# Side-chain preferences of a nanobody against a mannitol-specific enzyme IIA

The binding site on the mannitol-specific phosphotransferase enzyme IIA component from Bacillota posed a problem of mixed chemistry. Nonpolar target residues such as I68, L123 and A127 shared the surface with polar and charged ones such as H76, R60 and K82, so a binder had to cover the former without stranding the latter. All structures and binding outcomes here were computed, and none was measured.

Target sequence: MAFFRKKKQKEDPKNRILDVKNIRTGCRAADSDEAIMSVGHMLLDAGYIDEGYIQGMLNRDHSLTTYIGNDIAIPHGEYEVKDCVKQTGLAIQIYPEGIPWASGRVRVVIGIAATTDEHVTILQNIAEKLGDMDVVEQVVQGSPEFIHSVMTGDAA

Starting nanobody: QVQLVESGGGLVQPGGSLRLSCAASGFDFRIYMAGWYRQAPGKQRELVARFFFDDIPFYADSVKGRFTISGDNAKNTVYLQMNSLKPEDTAVYYCNAEISLDTDYFDFEEYWGQGTQVTVSS

The predicted pose of the binder on its target:
């Protein structure tokens, strides 16, 4: 256990962009638009975006669904609102009962604000962690602290 | 110019299998997300499966356990193996790719194939 534990290194980008206070569980919504607005307001309250970004998130989902399978949606703003992003950051909302979203059910909503090419790192982390449905089930059942740990930890 | 060409559709009996292919051409690119959508008559196009970075599959709820997406980077090709087919899987299946040509901000260019018909005859 010696040298690996000593290697508490420089923070990974995923630790920098996801704050546990921006993870909310026990959420309910009637449809995708309600959920997008709710997670968008979390991004706004966190200081990551200007309010105009939220309409851009709705527009983007309406253009091509941000439902990506595995019970997950990744609402984010369309190109036209990129200047509304103040700081790269994420917000996560868990919907235990699920939301009808396009052709599927979504239980994990990840709102994304990104100012640079950090979107590749963000998408890569989401895919690595949540490509396994067993992990998605754990996330849906987890506390904000557990979810934060999963999303900011190293890939298994 | 980027082109996506689907193949492998056809007529199959319920419980049968098909394998769709989507070949990409046009330039060297990194595909962030590639996937399959389908559209039944009178319905909106819906996600079937999505493939991140040619490595990690995500699935729509209706196809989990029955369909498998995979890729071959050397051939710039994405596949959809469809097993245990049901009449409700009848649709035109479209290949989609989201490709990054510029990395300054959260942006992709979307590319679509012309579609391939899958018919599950009851």
């Amino acid at each position: 256990m010696a040298f690996f534990r000593k290697k508490k290194q420089k923070e990974d980008p995923k630790n920098r962009i996801l704050d546990v206070k921006n993870i909310r569980t026990g959420c309910r919504a009637a449809d995708s638009d309600e959920a997008i607005m709710s997670v968008g307001h979390m991004l706004l309250d966190a200081g990551y975006i200007d309010e105009g970004y939220i309409q851009g998130m709705l527009n983007r989902d309406h253009s091509l669904t941000t439902y990506i399978g595995n019970d997950i949606a990744i609402p984010h703003g369309e190109y036209e609102v990129k200047d509304c992003v103040k700081q790269t950051g994420l917000a996560i909302q868990i919907y235990p009962e699920g939301i009808p979203w396009a052709s599927g059910r979504v239980r994990v909503v990840i709102g994304i604000a990104a100012t640079t090419d950090e979107h590749v790192t963000i998408l890569q982390n989401i895919a690595e962690k949540l490509g396994d449905m067993d992990v998605v089930e754990q996330v849906v059942q987890g506390s904000p602290e557990f979810i934060h740990s999963v999303m900011t930890g190293d890939a298994a | 110019q980027v082109q996506l060409v689907e193949s492998g559709g056809g007529l199959v009996q319920p419980g049968g299998s098909l394998r769709l292919s989507c070949a990409a051409s046009g330039f060297d690119f990194r595909i962030y997300m590639a996937g399959w959508y389908r559209q039944a008559p009178g319905k909106q196009r819906e996600l079937v499966a999505r493939f991140f970075f040619d490595d990690i599959p995500f699935y729509a709820d209706s196809v989990k356990g029955r369909f498998t997406i995979s890729g071959d980077n050397a051939k710039n090709t994405v596949y959809l193996q469809m097993n245990s087919l049901k009449p409700e899987d009848t649709a035109v299946y479209y290949c989609n790719a989201e490709i990054s040509l510029d990395t300054d901000y959260f942006d992709f260019e979307e590319y679509w194939g012309q579609g391939t018909q899958v018919t599950v005859s009851s």

Numbering is sequential along each chain and follows no antibody scheme. Each variant was made from, and compared with, the best design up to that point, called the template. All swaps were in the binder.

## CDR2 and its partners in CDR3

F58N, in CDR2, left predicted binding about steady. Binder F58 had lain against target I68, G69, N70, I72, A127, L130 and G131, whereas asparagine only grazed Y67 and G69. The binder shifted, losing framework contacts while its M33 reached target I68 and its F52 reached target I74. This rearrangement may have offset the loss of the ring. The template was unchanged.

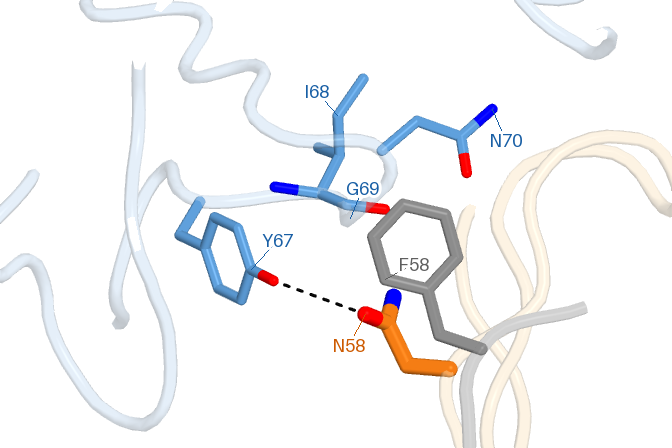
F58N near target Y67, I68, G69 and N70, with the old binder laid onto the new pose, the old side chain gray, the new one orange and target residues blue. Throughout, dashed lines are the polar contacts of just the one model drawn; the discussion ignores those that don't recur across predictions.

When D55I in CDR2 and Y105F in CDR3 were applied, modelled binding strengthened. Binder D55 had made no stable contact, but isoleucine lay against target A127 and E128. Binder F105 kept the tyrosine's contacts with target Y79 and K82 and added G77 and E78. The pose also shifted, and binder R50 gained a hydrogen bond to the backbone of target Y67. Both swaps added nonpolar character, which plausibly helped, although neither was tested alone. This variant became the template.

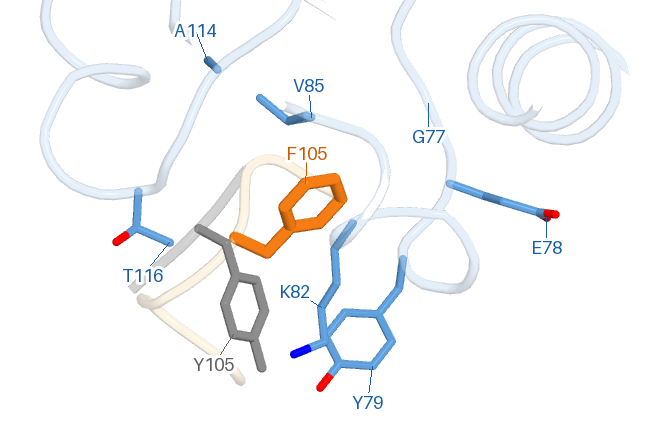
Y105F among target G77, E78, Y79 and K82.

The variant combining R50I, F52V, E98M and F105M was expected to bind far more weakly than the template. No reliable pose emerged. The swaps removed the side chain that bonded binder R50 to target Y67, the charge that paired binder E98 with target R60, and two aromatic rings, including that of F52 against target I68, I74, L123 and A127. No single loss could be blamed.

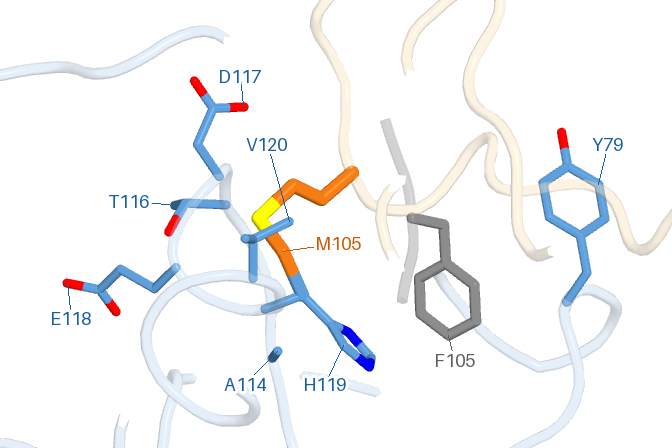
F105M with target Y79, A114, T116 and H119.

Edited by F52I, I56L, F58V and T103L, the binder was predicted to bind much less strongly, and its placement was too uncertain to assign contacts. In the template, binder F52 and I56 had together covered the target from I68 and N70 across to A127 and G131, while binder F58 and T103 were peripheral. Reshaping both well-packed residues at once may have spoiled the fit.

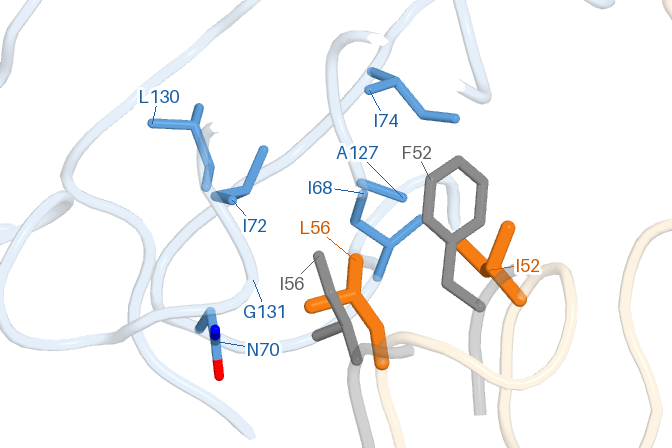
I56L and F52I near target I68, N70, I74 and A127.

## The polar patch and the surface around target I68

With D107L and F108H installed in CDR3, the modelled binder proved inferior. Binder D107 had formed a salt bridge with target R60 and a hydrogen bond to the backbone of Y79. Leucine could supply neither and merely rested on Y79. At binder position 108, histidine contacted target L64 instead of L123, and binder F106 lost target I112. Polar and nonpolar losses may both have contributed.

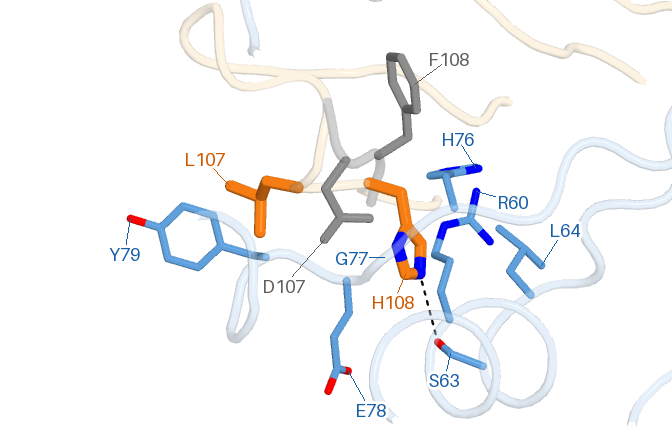
F108H and D107L near target R60, L64, H76 and Y79.

F58V on its own left the nanobody a stronger predicted binder. Since the pose had shifted, binder F58 had only brushed target Y67 and S103. Valine settled against Y67, although binder I56 lost target A127. A compact side chain apparently suited this spot better than a poorly engaged ring. The swap was carried into the template.

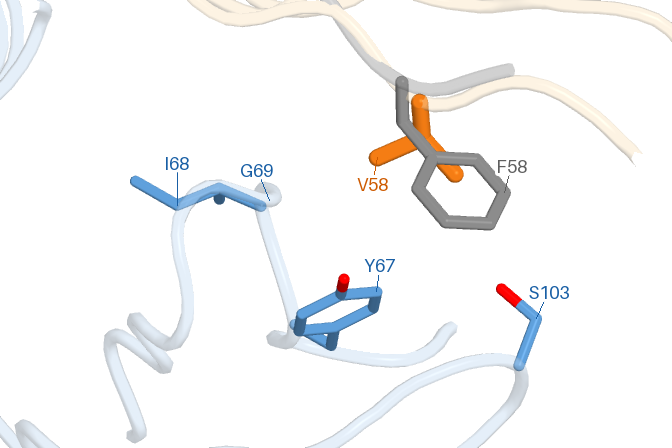
F58V beside target Y67, I68, G69 and S103.

For F52L with D102T, predicted binding deteriorated sharply. Of the four target residues that binder F52 had covered, leucine retained only A127. In CDR3, binder D102 had been marginally near target Y79 and H119, and threonine made no lasting contact. The lost packing at position 52 was the likelier cause, but the pair did not isolate it.

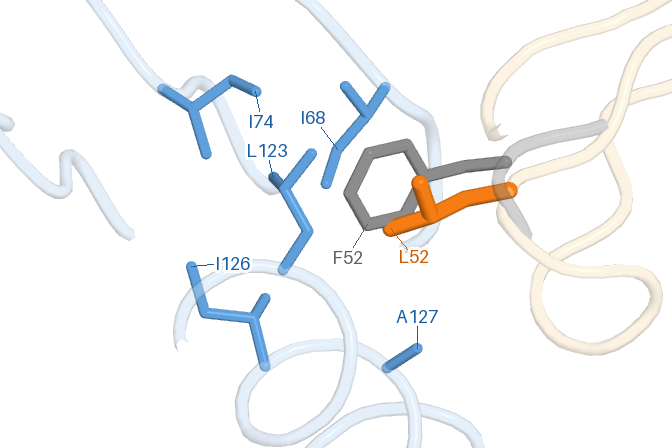
F52L facing target I68, I74, L123 and A127.

When I55S, F106N, D107K and F108H were applied, modelled binding weakened greatly. Binder F106 had been seated among target H76, I112, A114, H119 and L123, whereas asparagine made only glancing contacts. Binder S55 and H108 were also barely engaged, and K107 lost the salt bridge to target R60, whose positive charge it now shared. Stripping three nonpolar side chains and reversing a charge probably combined to undermine the interface.

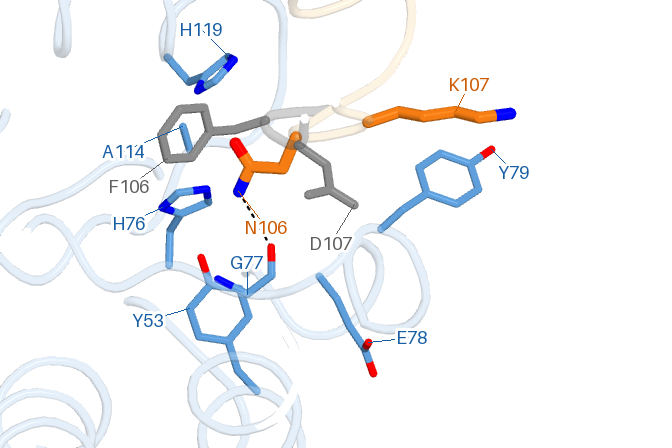
F106N and D107K near target H76, E78, Y79 and H119.

## The nonpolar patch around target L123 and A127

The F52I variant was expected to bind far more weakly than the template. Isoleucine still touched target I68 and A127 but did not reach I74 or L123, and small gains elsewhere did not compensate. This single swap established the importance of binder F52 in the models. Hydrophobicity alone seemed insufficient, presumably because a broad, flat ring was needed to span the patch.

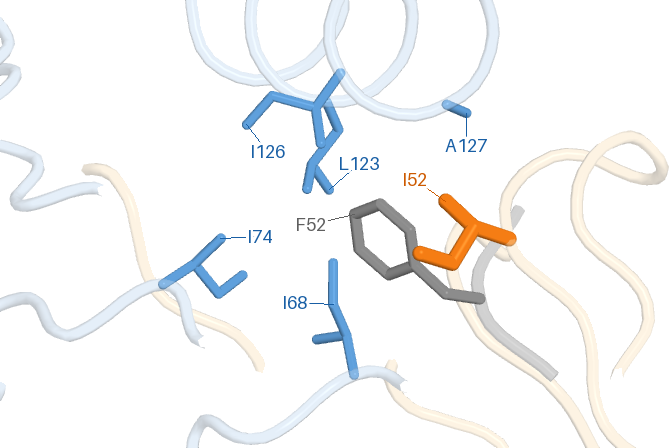
F52I facing target I68, I74, L123 and A127.

Edited by R30I in CDR1 together with F52I, the binder was again predicted to bind much less strongly. Binder I30 gave up the arginine's hydrogen bond to target Q124 for a faint contact with V120, and binder I52 held only target I68. Since F52I alone caused a large decline, the separate effect of R30I remained unclear.

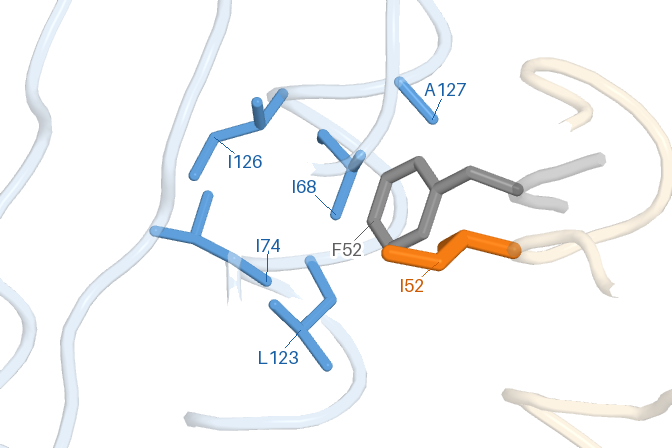
F52I, from the variant also carrying R30I, near target I68, I74 and L123.

With V58A installed, the binder proved inferior in the prediction. Alanine contacted target Y67, as valine had, so the local contacts did not explain the result. Farther away, binder F105 lost target G77 and E78, and binder D107 lost its salt bridge to target R60. A lone methyl group may have braced the pose less well.

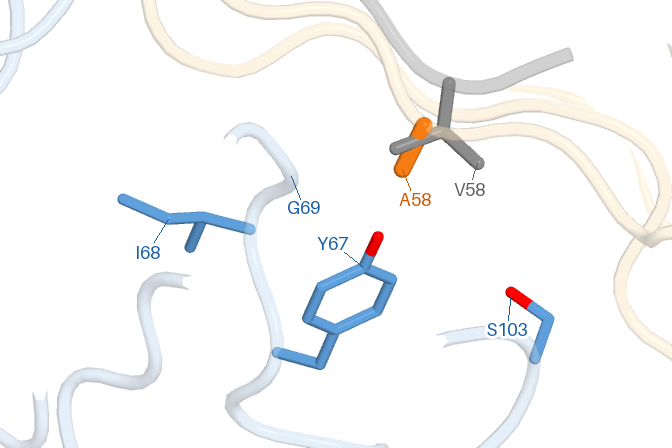
V58A beside target Y67, I68 and G69.

F53L with F106L left the nanobody a roughly equivalent predicted binder. Binder L53 preserved the ring's contacts with target L123, Q124 and A127. Binder L106 kept target H119 and L123 but lost H76, I112 and A114, and the bridge from binder D107 to target R60 disappeared. Leucine thus appeared tolerable at both positions, and that bridge dispensable. Neither swap was adopted at this step.

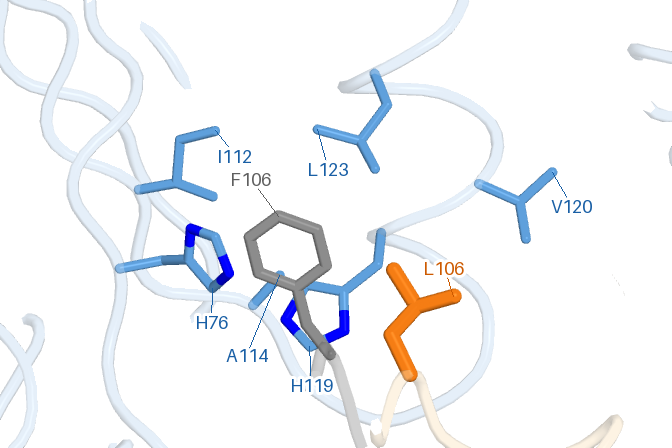
F106L among target H76, I112, H119 and L123.

For F52W with F53L, predicted binding fell steeply. Binder W52 touched target I68 and I74 but lost L123 and A127, while binder L53 retained only A127. Because F53L had been tolerated in the previous variant, tryptophan was the likelier cause. Its larger ring system may have been too bulky to sit as phenylalanine did.

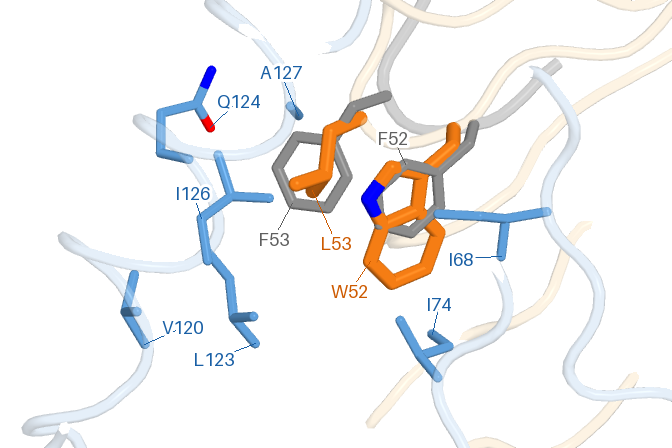
F52W and F53L near target I68, I74, L123 and A127.

## Around the target's histidines

When S100R was applied in CDR3, modelled binding weakened. Serine had scarcely touched target H119, whereas arginine formed a salt bridge with D117 and hydrogen bonds to H119 and the backbone of T116. However, binder Y32 and F52 both lost target L123. The new polar bonds, which carry a cost in displaced water, apparently did not repay the disturbed packing.

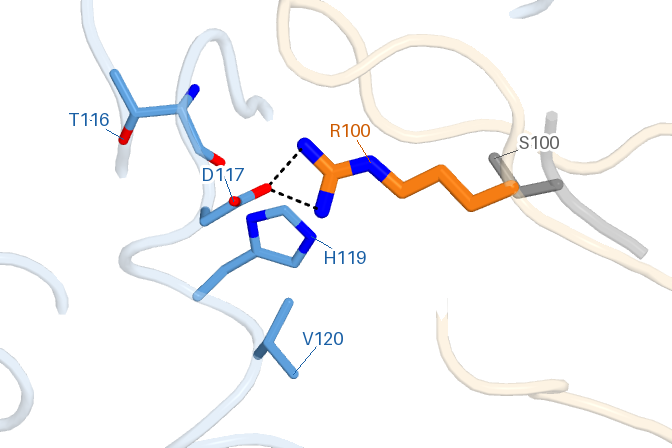
S100R near target T116, D117 and H119.

The variant combining F53L, D54L, V58D and F108E was expected to bind more strongly than the template. Binder E108 exchanged the ring's packing on target H76 and L123 for a hydrogen bond to H76 and a salt bridge with R60, which binder D107 relinquished. Binder D58 stayed against target Y67, formed a hydrogen bond to it and reached G69. Binder L53 held target L123 and A127, while position 54 made no stable contact before or after. The two well-placed carboxylates offered a plausible explanation, but no swap was isolated. All four were retained.

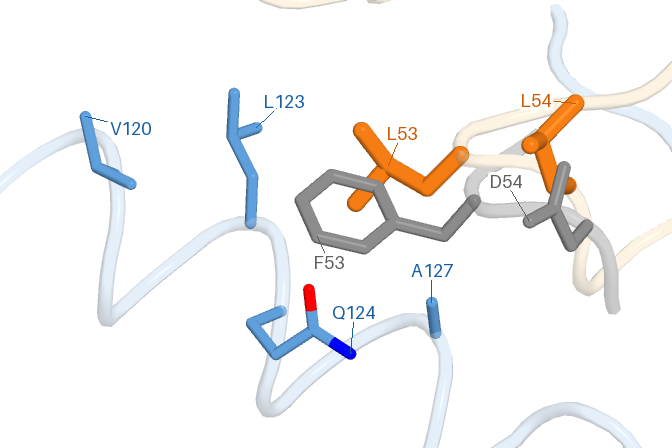
F53L and D54L near target V120, L123, Q124 and A127.

## The best design and the target's preferences

This last variant was the best overall, with a confidently modelled interface and far stronger predicted binding than the start. Its net swaps were F53L, D54L, D55I, F58D, Y105F and F108E.

Final nanobody: QVQLVESGGGLVQPGGSLRLSCAASGFDFRIYMAGWYRQAPGKQRELVARFFLLIIPDYADSVKGRFTISGDNAKNTVYLQMNSLKPEDTAVYYCNAEISLDTDFFDEEEYWGQGTQVTVSS

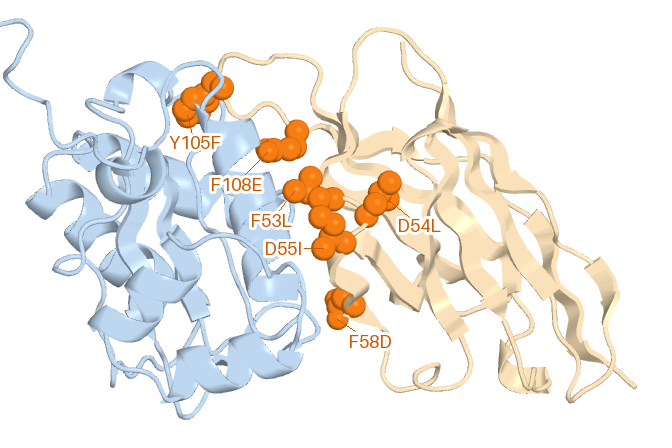
The final complex, with the target pale blue, the binder pale orange and side chains that differ from the start shown as orange spheres.

The predictions most clearly favored phenylalanine at binder position 52, spanning target I68, I74, L123 and A127. Every variant with valine, isoleucine, leucine or tryptophan there fared far worse. Around it, the best design placed aliphatic side chains at binder positions 53, 55 and 56, all against target A127. In CDR3, binder F105 lay against target Y79 and K82, and binder F106 against target H76, I112, H119 and L123. Leucine appeared acceptable at 106, whereas asparagine occurred only in a much weaker predicted binder.

At the polar sites, the models favored a compact residue larger than alanine at binder position 58, either valine or, alongside other swaps, an aspartate bonded to target Y67. They also favored an acidic CDR3 side chain near target R60, with binder E108 engaging H76 as well. The predictions argued against replacing binder F52, stripping several packed side chains at once, and adding polar bonds at the expense of the nonpolar contacts around target L123.